# Substitutions in a minibinder against a Streptomyces ASCH domain protein

The target is an ASCH domain-containing protein from an unclassified Streptomyces.

Target sequence: MNSQSLYFHPDYLDAVRAGRKTTTVRFRDPVEAGPVSLVFELDEEVVLPGVVTQVTEKTVARLSDVDARADGFRDLAELHDRLRYHYPDIGPADTITVVHFRPVR

Starting binder sequence: MESPIERKARRFRERAEAGLIRDVWREFRPIRRELRRAAAAEPDPALAARYRATLKALFRFVRANHKPDWQI

Computed backbone of the complex, before any changes:
């Protein structure tokens, strides 16, 4: 079993802790199901133990408001804005993975 | 006396300051992991504290000078 870490923008820490963000969308970044460290690099590092429960694939064009809310965002427009922020070269035909995760107790 | 992990951290910072590292965060993260493990395993509390201080200073340097590749 390898040690996998997912690095998030610190703004998402509250949503992850609250259970509002249960997915992350990755582009050209393979993720495997299983144990994971959820890492937030604030002034000090915050690490939440977690598990990736499912990994699915779709194109950016197939993302929906349901996907956006699971990712911790208000709607699809916000998800698209954040995707362009994180992946400036991403386009609607690109394949992404939807990584389902939860913190473990 | 400088330990091997402290030397690695110092050399990394020197290279980063000189602009010689393409992806500073990618190189930093393994060093942070190694420093954290060394501090946790160290029976001498003064040396353990020194490792944690090295890590804190290095993290602040990296955070202040290099945009991280944080993800959605």
């Amino acid at each position: 079993m390898n040690s996998q870490s997912l690095y998030f923008h610190p703004d998402y820490l509250d949503a992850v802790r609250a259970g509002r963000k249960t997915t992350t969308v990755r582009f050209r970044d393979p993720v495997e199901a299983g144990p994971v460290s959820l890492v937030f690099e604030l002034d000090e590092e915050v690490v939440l133990p977690g598990v990736v429960t499912q990994v699915t694939e779709k194109t950016v064009a197939r993302l929906s408001d349901v996907d956006a809310r699971a990712d911790g965002f208000r709607d699809l427009a916000e998800l698209h804005d954040r995707l362009r922020y994180h992946y400036p070269d991403i386009g609607p035909a690109d394949t992404i993975t939807v990584v389902h995760f939860r913190p473990v107790r | 006396m400088e330990s091997p992990i402290e030397r690695k951290a110092r050399r990394f910072r020197e290279r980063a300051e000189a602009g010689l590292i393409r992806d500073v965060w990618r190189e930093f993260r393994p060093i942070r992991r190694e420093l954290r493990r060394a501090a946790a395993a160290e029976p001498d509390p003064a040396l353990a504290a020194r490792y944690r201080a090295t890590l804190k200073a290095l993290f602040r340097f990296v955070r202040a000078n290099h945009k991280p590749d944080w993800q959605i």

Every structure and outcome here is a computer prediction, not a laboratory measurement.

## 1. R36→Y, R63→D and K67→T

With R36→Y, R63→D and K67→T, the binder is predicted to bind more weakly than the starting design. The substitutions remove positive charge from helix 2, helix 3 and the C-terminal tail, respectively. Neither design has a reliable placement on the target, so contacts cannot explain the difference. The start remains the running best.

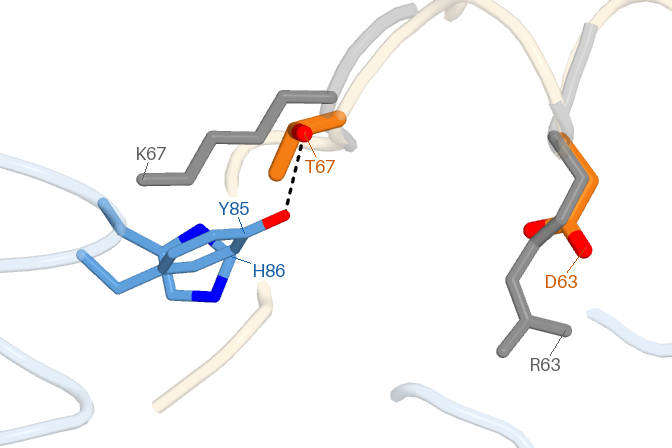
R63→D and K67→T near target Y85 and H86, with the old binder laid onto the new pose, old side chains gray, new ones orange and target residues blue. Here and below, any dashes link polar atoms that lie close in one sampled model; some don't hold up in repeat predictions, and the text doesn't count them.

## 2. R26→K

R26→K, in the binder's helix 2, leaves predicted binding essentially unchanged. Lysine keeps the positive charge, and the binder's position on the target stays uncertain. The substitution is not kept.

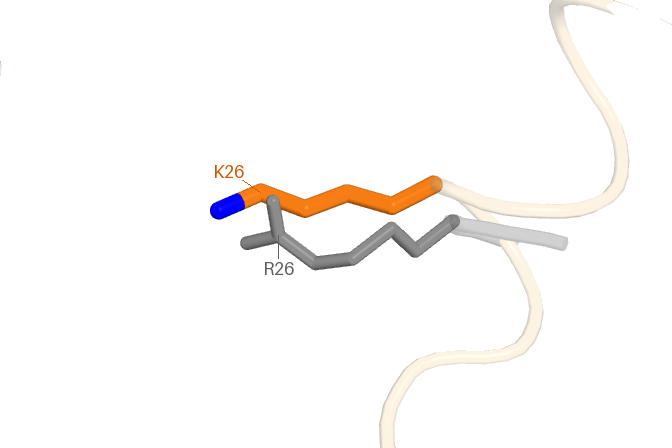
R26→K, with no target residue close enough to draw.

## 3. R29→K

Predicted binding is reduced by R29→K, also in helix 2. Lysine offers fewer hydrogen-bond donors than arginine's flat guanidinium group, but without a dependable pose for either design we cannot tell whether that matters. The start is still the running best.

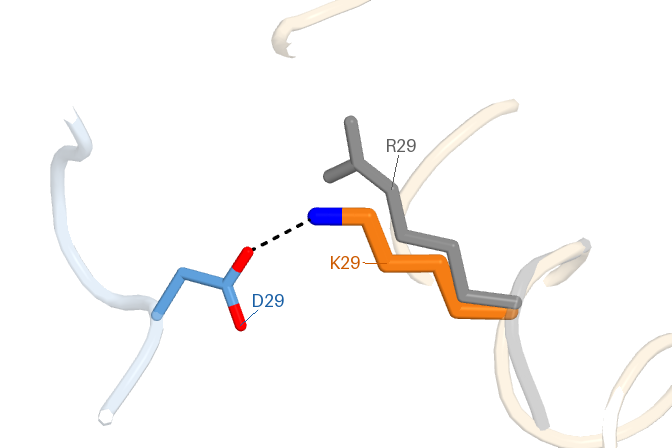
R29→K near target D29, with the old binder laid onto the new pose.

## 4. I31→V, K56→I and Q71→K

The design combining I31→V, K56→I and Q71→K is predicted to bind more tightly, and it settles into a defined pose. In the binder's tail, K71 packs against target R26 and forms a salt bridge with target D29, while its backbone hydrogen-bonds to the backbone of target Y7 and H9. V31 in helix 2 and I56 in helix 3 make no consistent contact with the target.

Lysine suits this site, with a long stem for packing and a charged tip for the aspartate. Still, the substitutions arrive together, so none can take the credit alone. All three carry forward in the new running best.

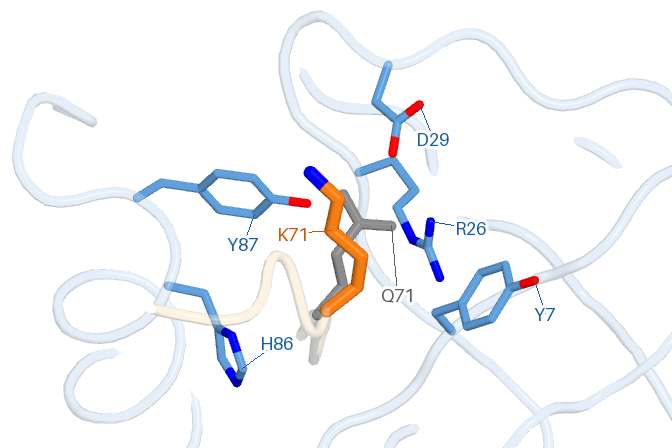
Q71→K with target Y7, R26, D29, H86 and Y87.

## 5. R33→W, D69→W and K71→V

Together, R33→W, D69→W and K71→V sharply reduce predicted binding, and the pose becomes uncertain. Binder R33 in helix 2 and D69 in the tail only graze target Y7 in the running best. Valine at 71 cannot form the salt bridge to target D29, but the bulky tryptophans could also be responsible. None of the substitutions is kept.

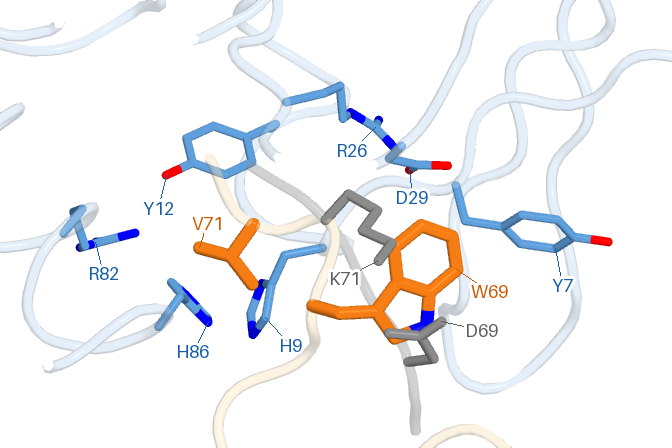
K71→V and D69→W with target Y7, H9, R26, D29 and H86.

## 6. R32→H

With R32→H alone, the binder is predicted to bind far more weakly. From helix 2, R32 packs against target E41 and E45 and forms salt bridges with both. Histidine is shorter and mostly neutral at physiological pH, so it probably cannot serve this acidic patch. The variant has no reliable pose, and R32 stays.

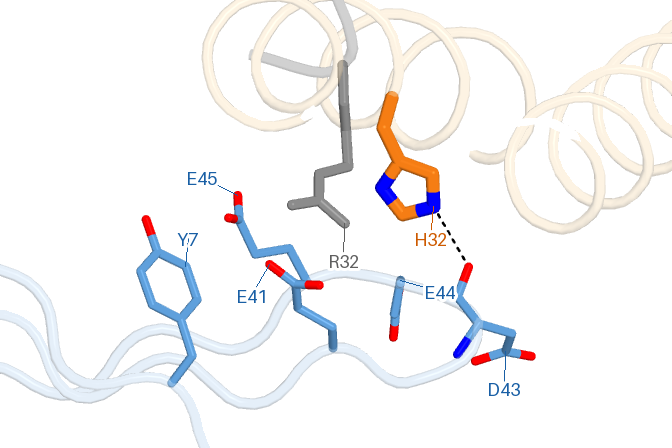
R32→H with target Y7, E41, D43, E44 and E45.

## 7. R32→A

R32→A likewise causes a large drop in predicted binding and leaves no settled pose. Alanine is too small to crowd the site, which suggests that both substitutions suffer from losing arginine's reach and charge near target E41 and E45. The running best is unchanged.

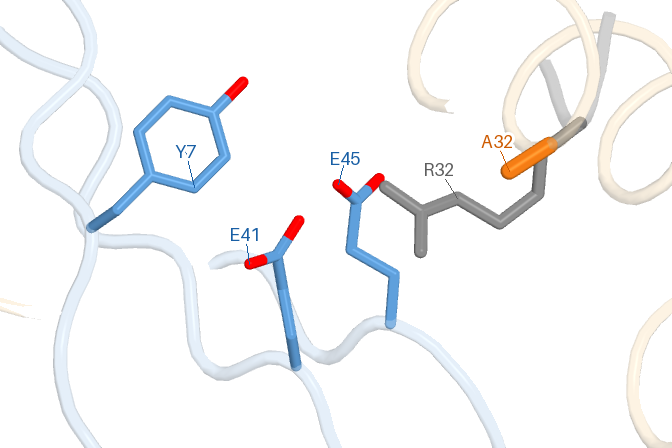
R32→A with target Y7, E41 and E45.

## 8. R29→H

Predicted binding is greatly reduced by R29→H. In the running best, binder R29 lies against target Y7 and forms a salt bridge with target E41, whereas the variant cannot be placed reliably. Arginine can rest on an aromatic ring while pairing with a carboxylate. That dual role may explain why neither histidine here nor lysine in design 3 matches it, and R29 is retained.

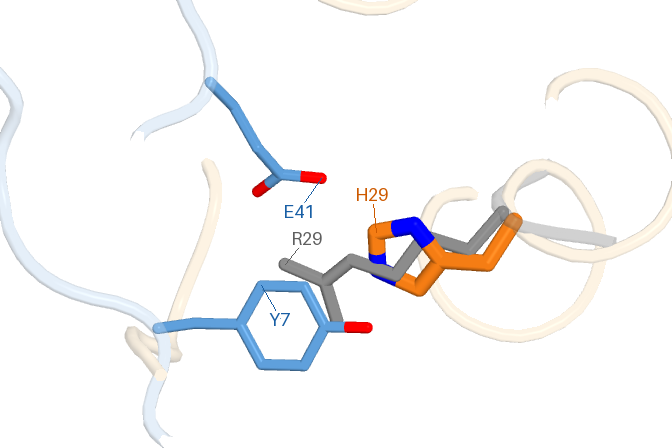
R29→H with target Y7 and E41, the variant laid onto the earlier design's pose.

## 9. I72→V

Shortening the binder's C-terminal residue with I72→V gives a design predicted to bind much more weakly. I72 nestles among target Y12, V25, F73, R82, L83 and H86, and its backbone hydrogen-bonds to target T24. Valine is only one carbon smaller, yet the pose is no longer well defined. This largely hydrophobic pocket seems to require a close fit, so I72 stays.

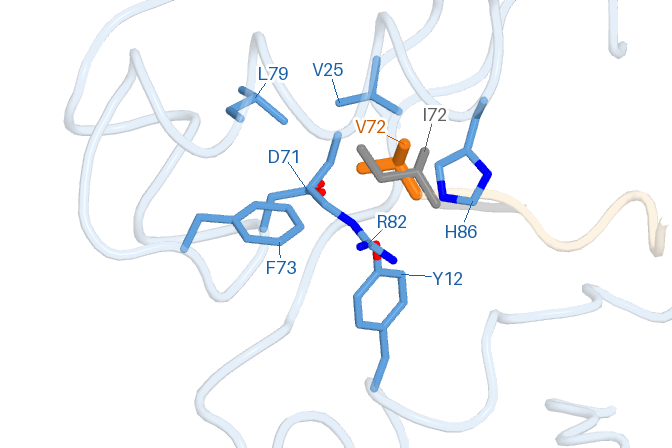
I72→V with target Y12, V25, F73, L79, R82 and H86.

## 10. R32→H, K71→A and I72→K

Combining R32→H, K71→A and I72→K lowers predicted binding steeply and leaves the placement uncertain. The design gives up the side chains that pair with target E41, E45 and D29, and it offers a charged lysine to the pocket around target V25 and F73. R32→H is already very damaging alone, so we learn little about the tail substitutions. All are discarded.

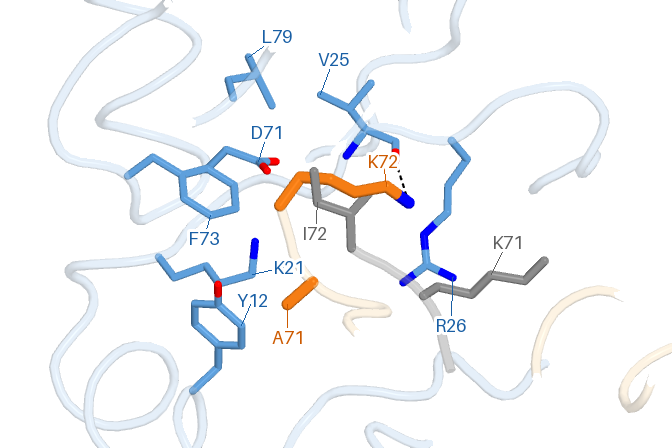
I72→K and K71→A with target Y12, V25, R26, D71 and F73.

## 11. R33→Y, R60→K and K71→T

The design with R33→Y, R60→K and K71→T is predicted to bind far more weakly. In the running best, R33 brushes target Y7, and R60 in helix 3 forms a salt bridge with target D43. Lysine preserves the charge at 60, whereas threonine cannot replace the salt bridge from K71 to target D29. That loss is a plausible cause, but it is not isolated and the variant has no trustworthy pose. Nothing carries forward.

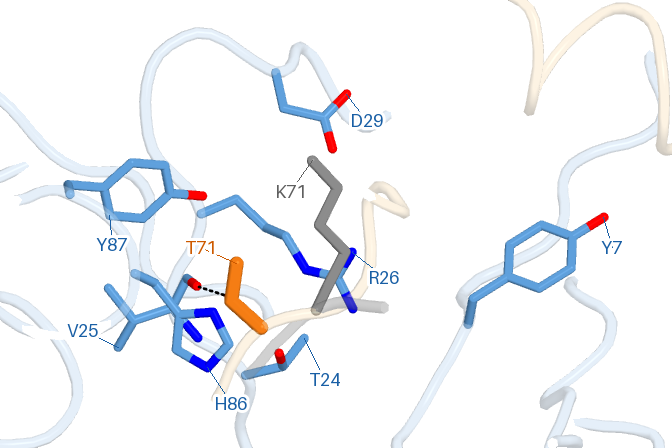
K71→T with target Y7, T24, V25, R26 and D29.

## 12. R29→T, F59→D and K71→R

Predicted binding falls a long way with R29→T, F59→D and K71→R, and no clear pose remains. Threonine removes the arginine that meets target Y7 and E41. F59, in helix 3, packs against target E41, L42 and D43, so an aspartate there may both lose packing and repel the acidic side chains. Arginine keeps the charge at 71, but its own effect cannot be separated from the others. The running best stands.

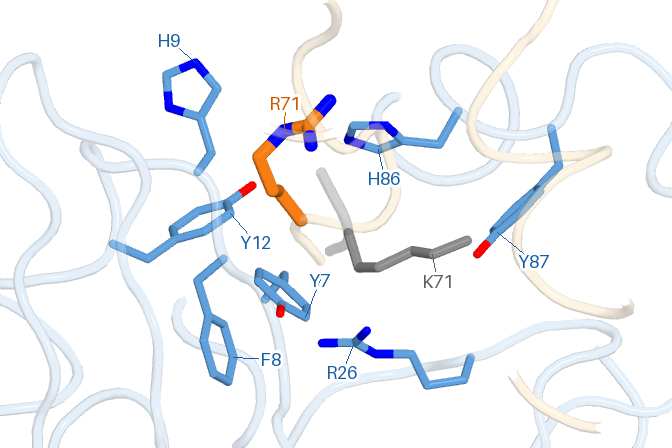
K71→R with target Y7, F8, H9, R26 and H86.

## 13. A40→E

A40→E, in helix 2, greatly improves predicted binding. Neither alanine nor glutamate makes a steady contact with the target, although elsewhere binder I56 now packs against target D43. The contacts do not account for so large a gain. One possibility is that glutamate steadies the arginine-rich helix by pairing with nearby positive charges. This design becomes the running best.

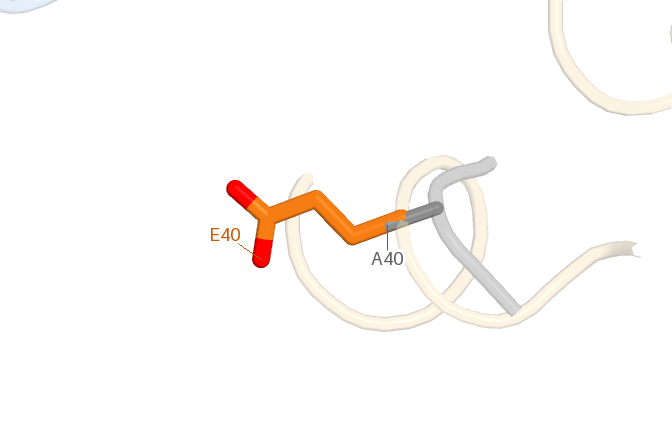
A40→E, with no target residue near enough to be shown.

## 14. R32→H, R60→L and K71→S

With R32→H, R60→L and K71→S, predicted binding is much reduced. These substitutions remove the positive partners of target E41 and E45, D43, and D29, respectively, and the pose is again uncertain. The result fits a preference for positive charge along this surface, though R32→H alone could explain it. The design is set aside.

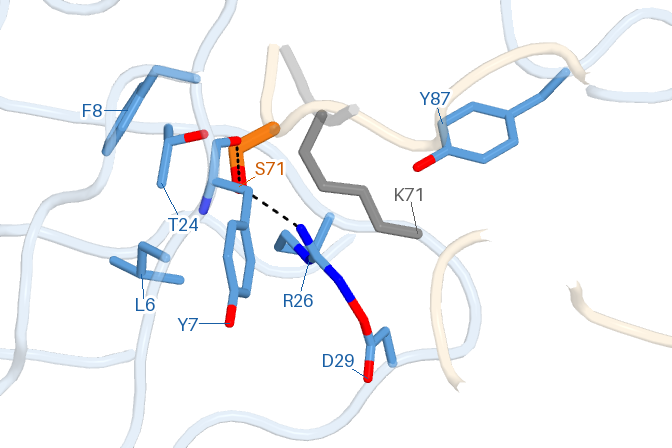
K71→S with target Y7, F8, T24, R26 and D29.

## 15. I5→V

Predicted binding is about the same after I5→V. The position lies in helix 1, and neither residue makes lasting contact with the target. Compare design 9, where the same chemical change inside a target pocket is very costly. The running best keeps I5.

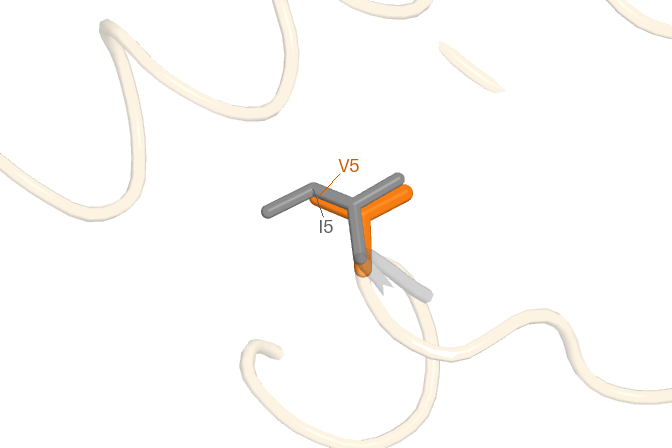
I5→V, with no target residue within drawing range.

## 16. L55→A

The binder carrying L55→A in helix 3 is predicted to bind more tightly. L55 only skims target D43, and alanine makes no steady contact. The notable changes are in helix 2. Binder R32 gives up its packing on target E41 and its salt bridges with E41 and E45, and instead hydrogen-bonds to the backbone of target L42 and D43. Binder R33 gains a hydrogen bond to target Y7.

The smaller side chain may let the helices settle differently against the target. The shift also suggests that R32 is useful as a long hydrogen-bond donor as well as a charge. A55 joins the running best.

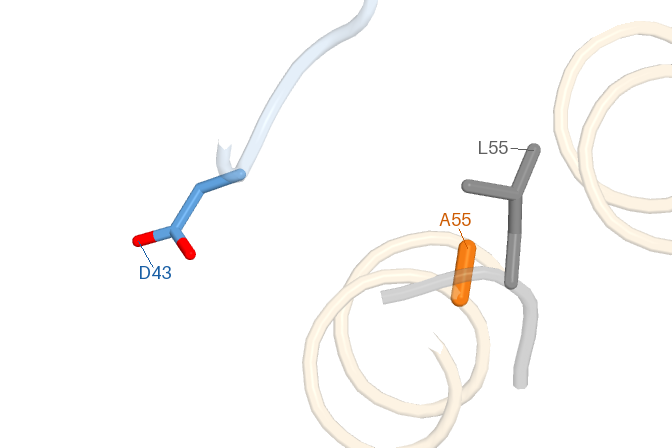
L55→A beside target D43.

## 17. R36→M

R36→M, in helix 2, makes no appreciable difference to predicted binding. R36 forms a salt bridge with target E45, while methionine has no steady contact. This salt bridge therefore appears dispensable, perhaps because binder R32 and R33 also engage E45. The substitution is not adopted.

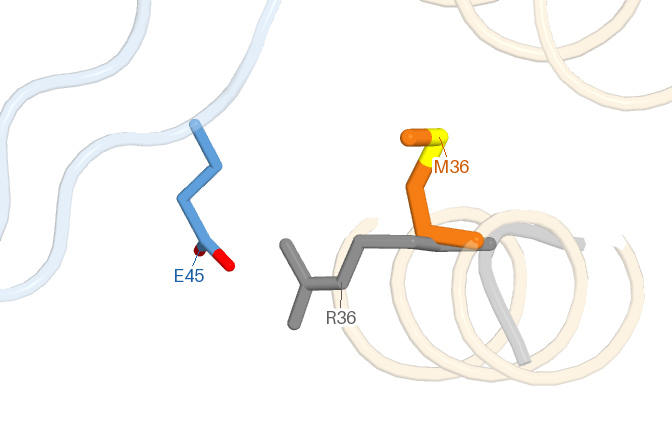
R36→M beside target E45.

## The best design and what the target favors

Design 16 is the best overall, carrying I31→V, A40→E, L55→A, K56→I and Q71→K. It has a well-defined modelled interface and is predicted to bind far more tightly than the start.

Final binder sequence: MESPIERKARRFRERAEAGLIRDVWREFRPVRRELRRAAEAEPDPALAARYRATAIALFRFVRANHKPDWKI

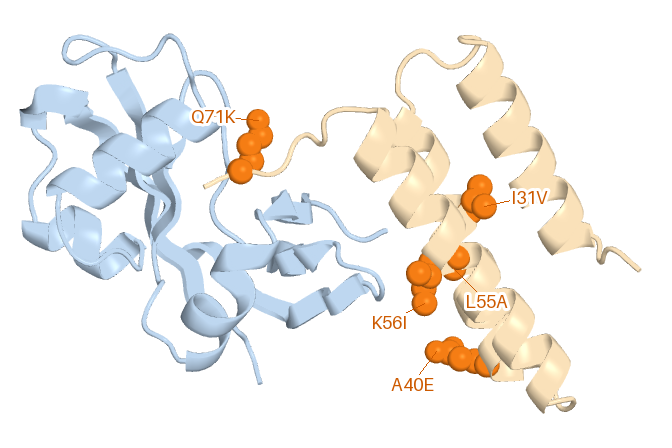
The whole final complex, with the target pale blue, the binder pale orange and side chains that differ from the start as orange spheres.

The predictions favor a binder whose tail grips one part of the target while its helices cover the acidic stretch from E41 to E45. In the tail, position 72 calls for isoleucine to fill the pocket around target Y12, V25, F73 and L83. Lysine at 71 suits target R26 and D29, although it is never changed alone. Binder W70, which is never substituted, packs against target F8, H9, P10 and E41 and hydrogen-bonds to E41 and, through its backbone, to H86.

In helix 2, the clearest preferences are for arginine at 29, against target Y7 and E41, and at 32, against the backbone of target L42 and D43. Binder R33 adds contacts with target Y7 and E45, and W25 packs on target E41. In helix 3, hydrophobic I56 and F59 and positively charged R60 gather around target D43, though their individual contributions are untested. Outside the direct contacts, glutamate at 40 and alanine at 55 are favored, while position 36 tolerates methionine.

On these predictions, avoid shortening I72, replacing R29 or R32 with shorter or neutral residues, and removing several of the positive charges that face the target at once.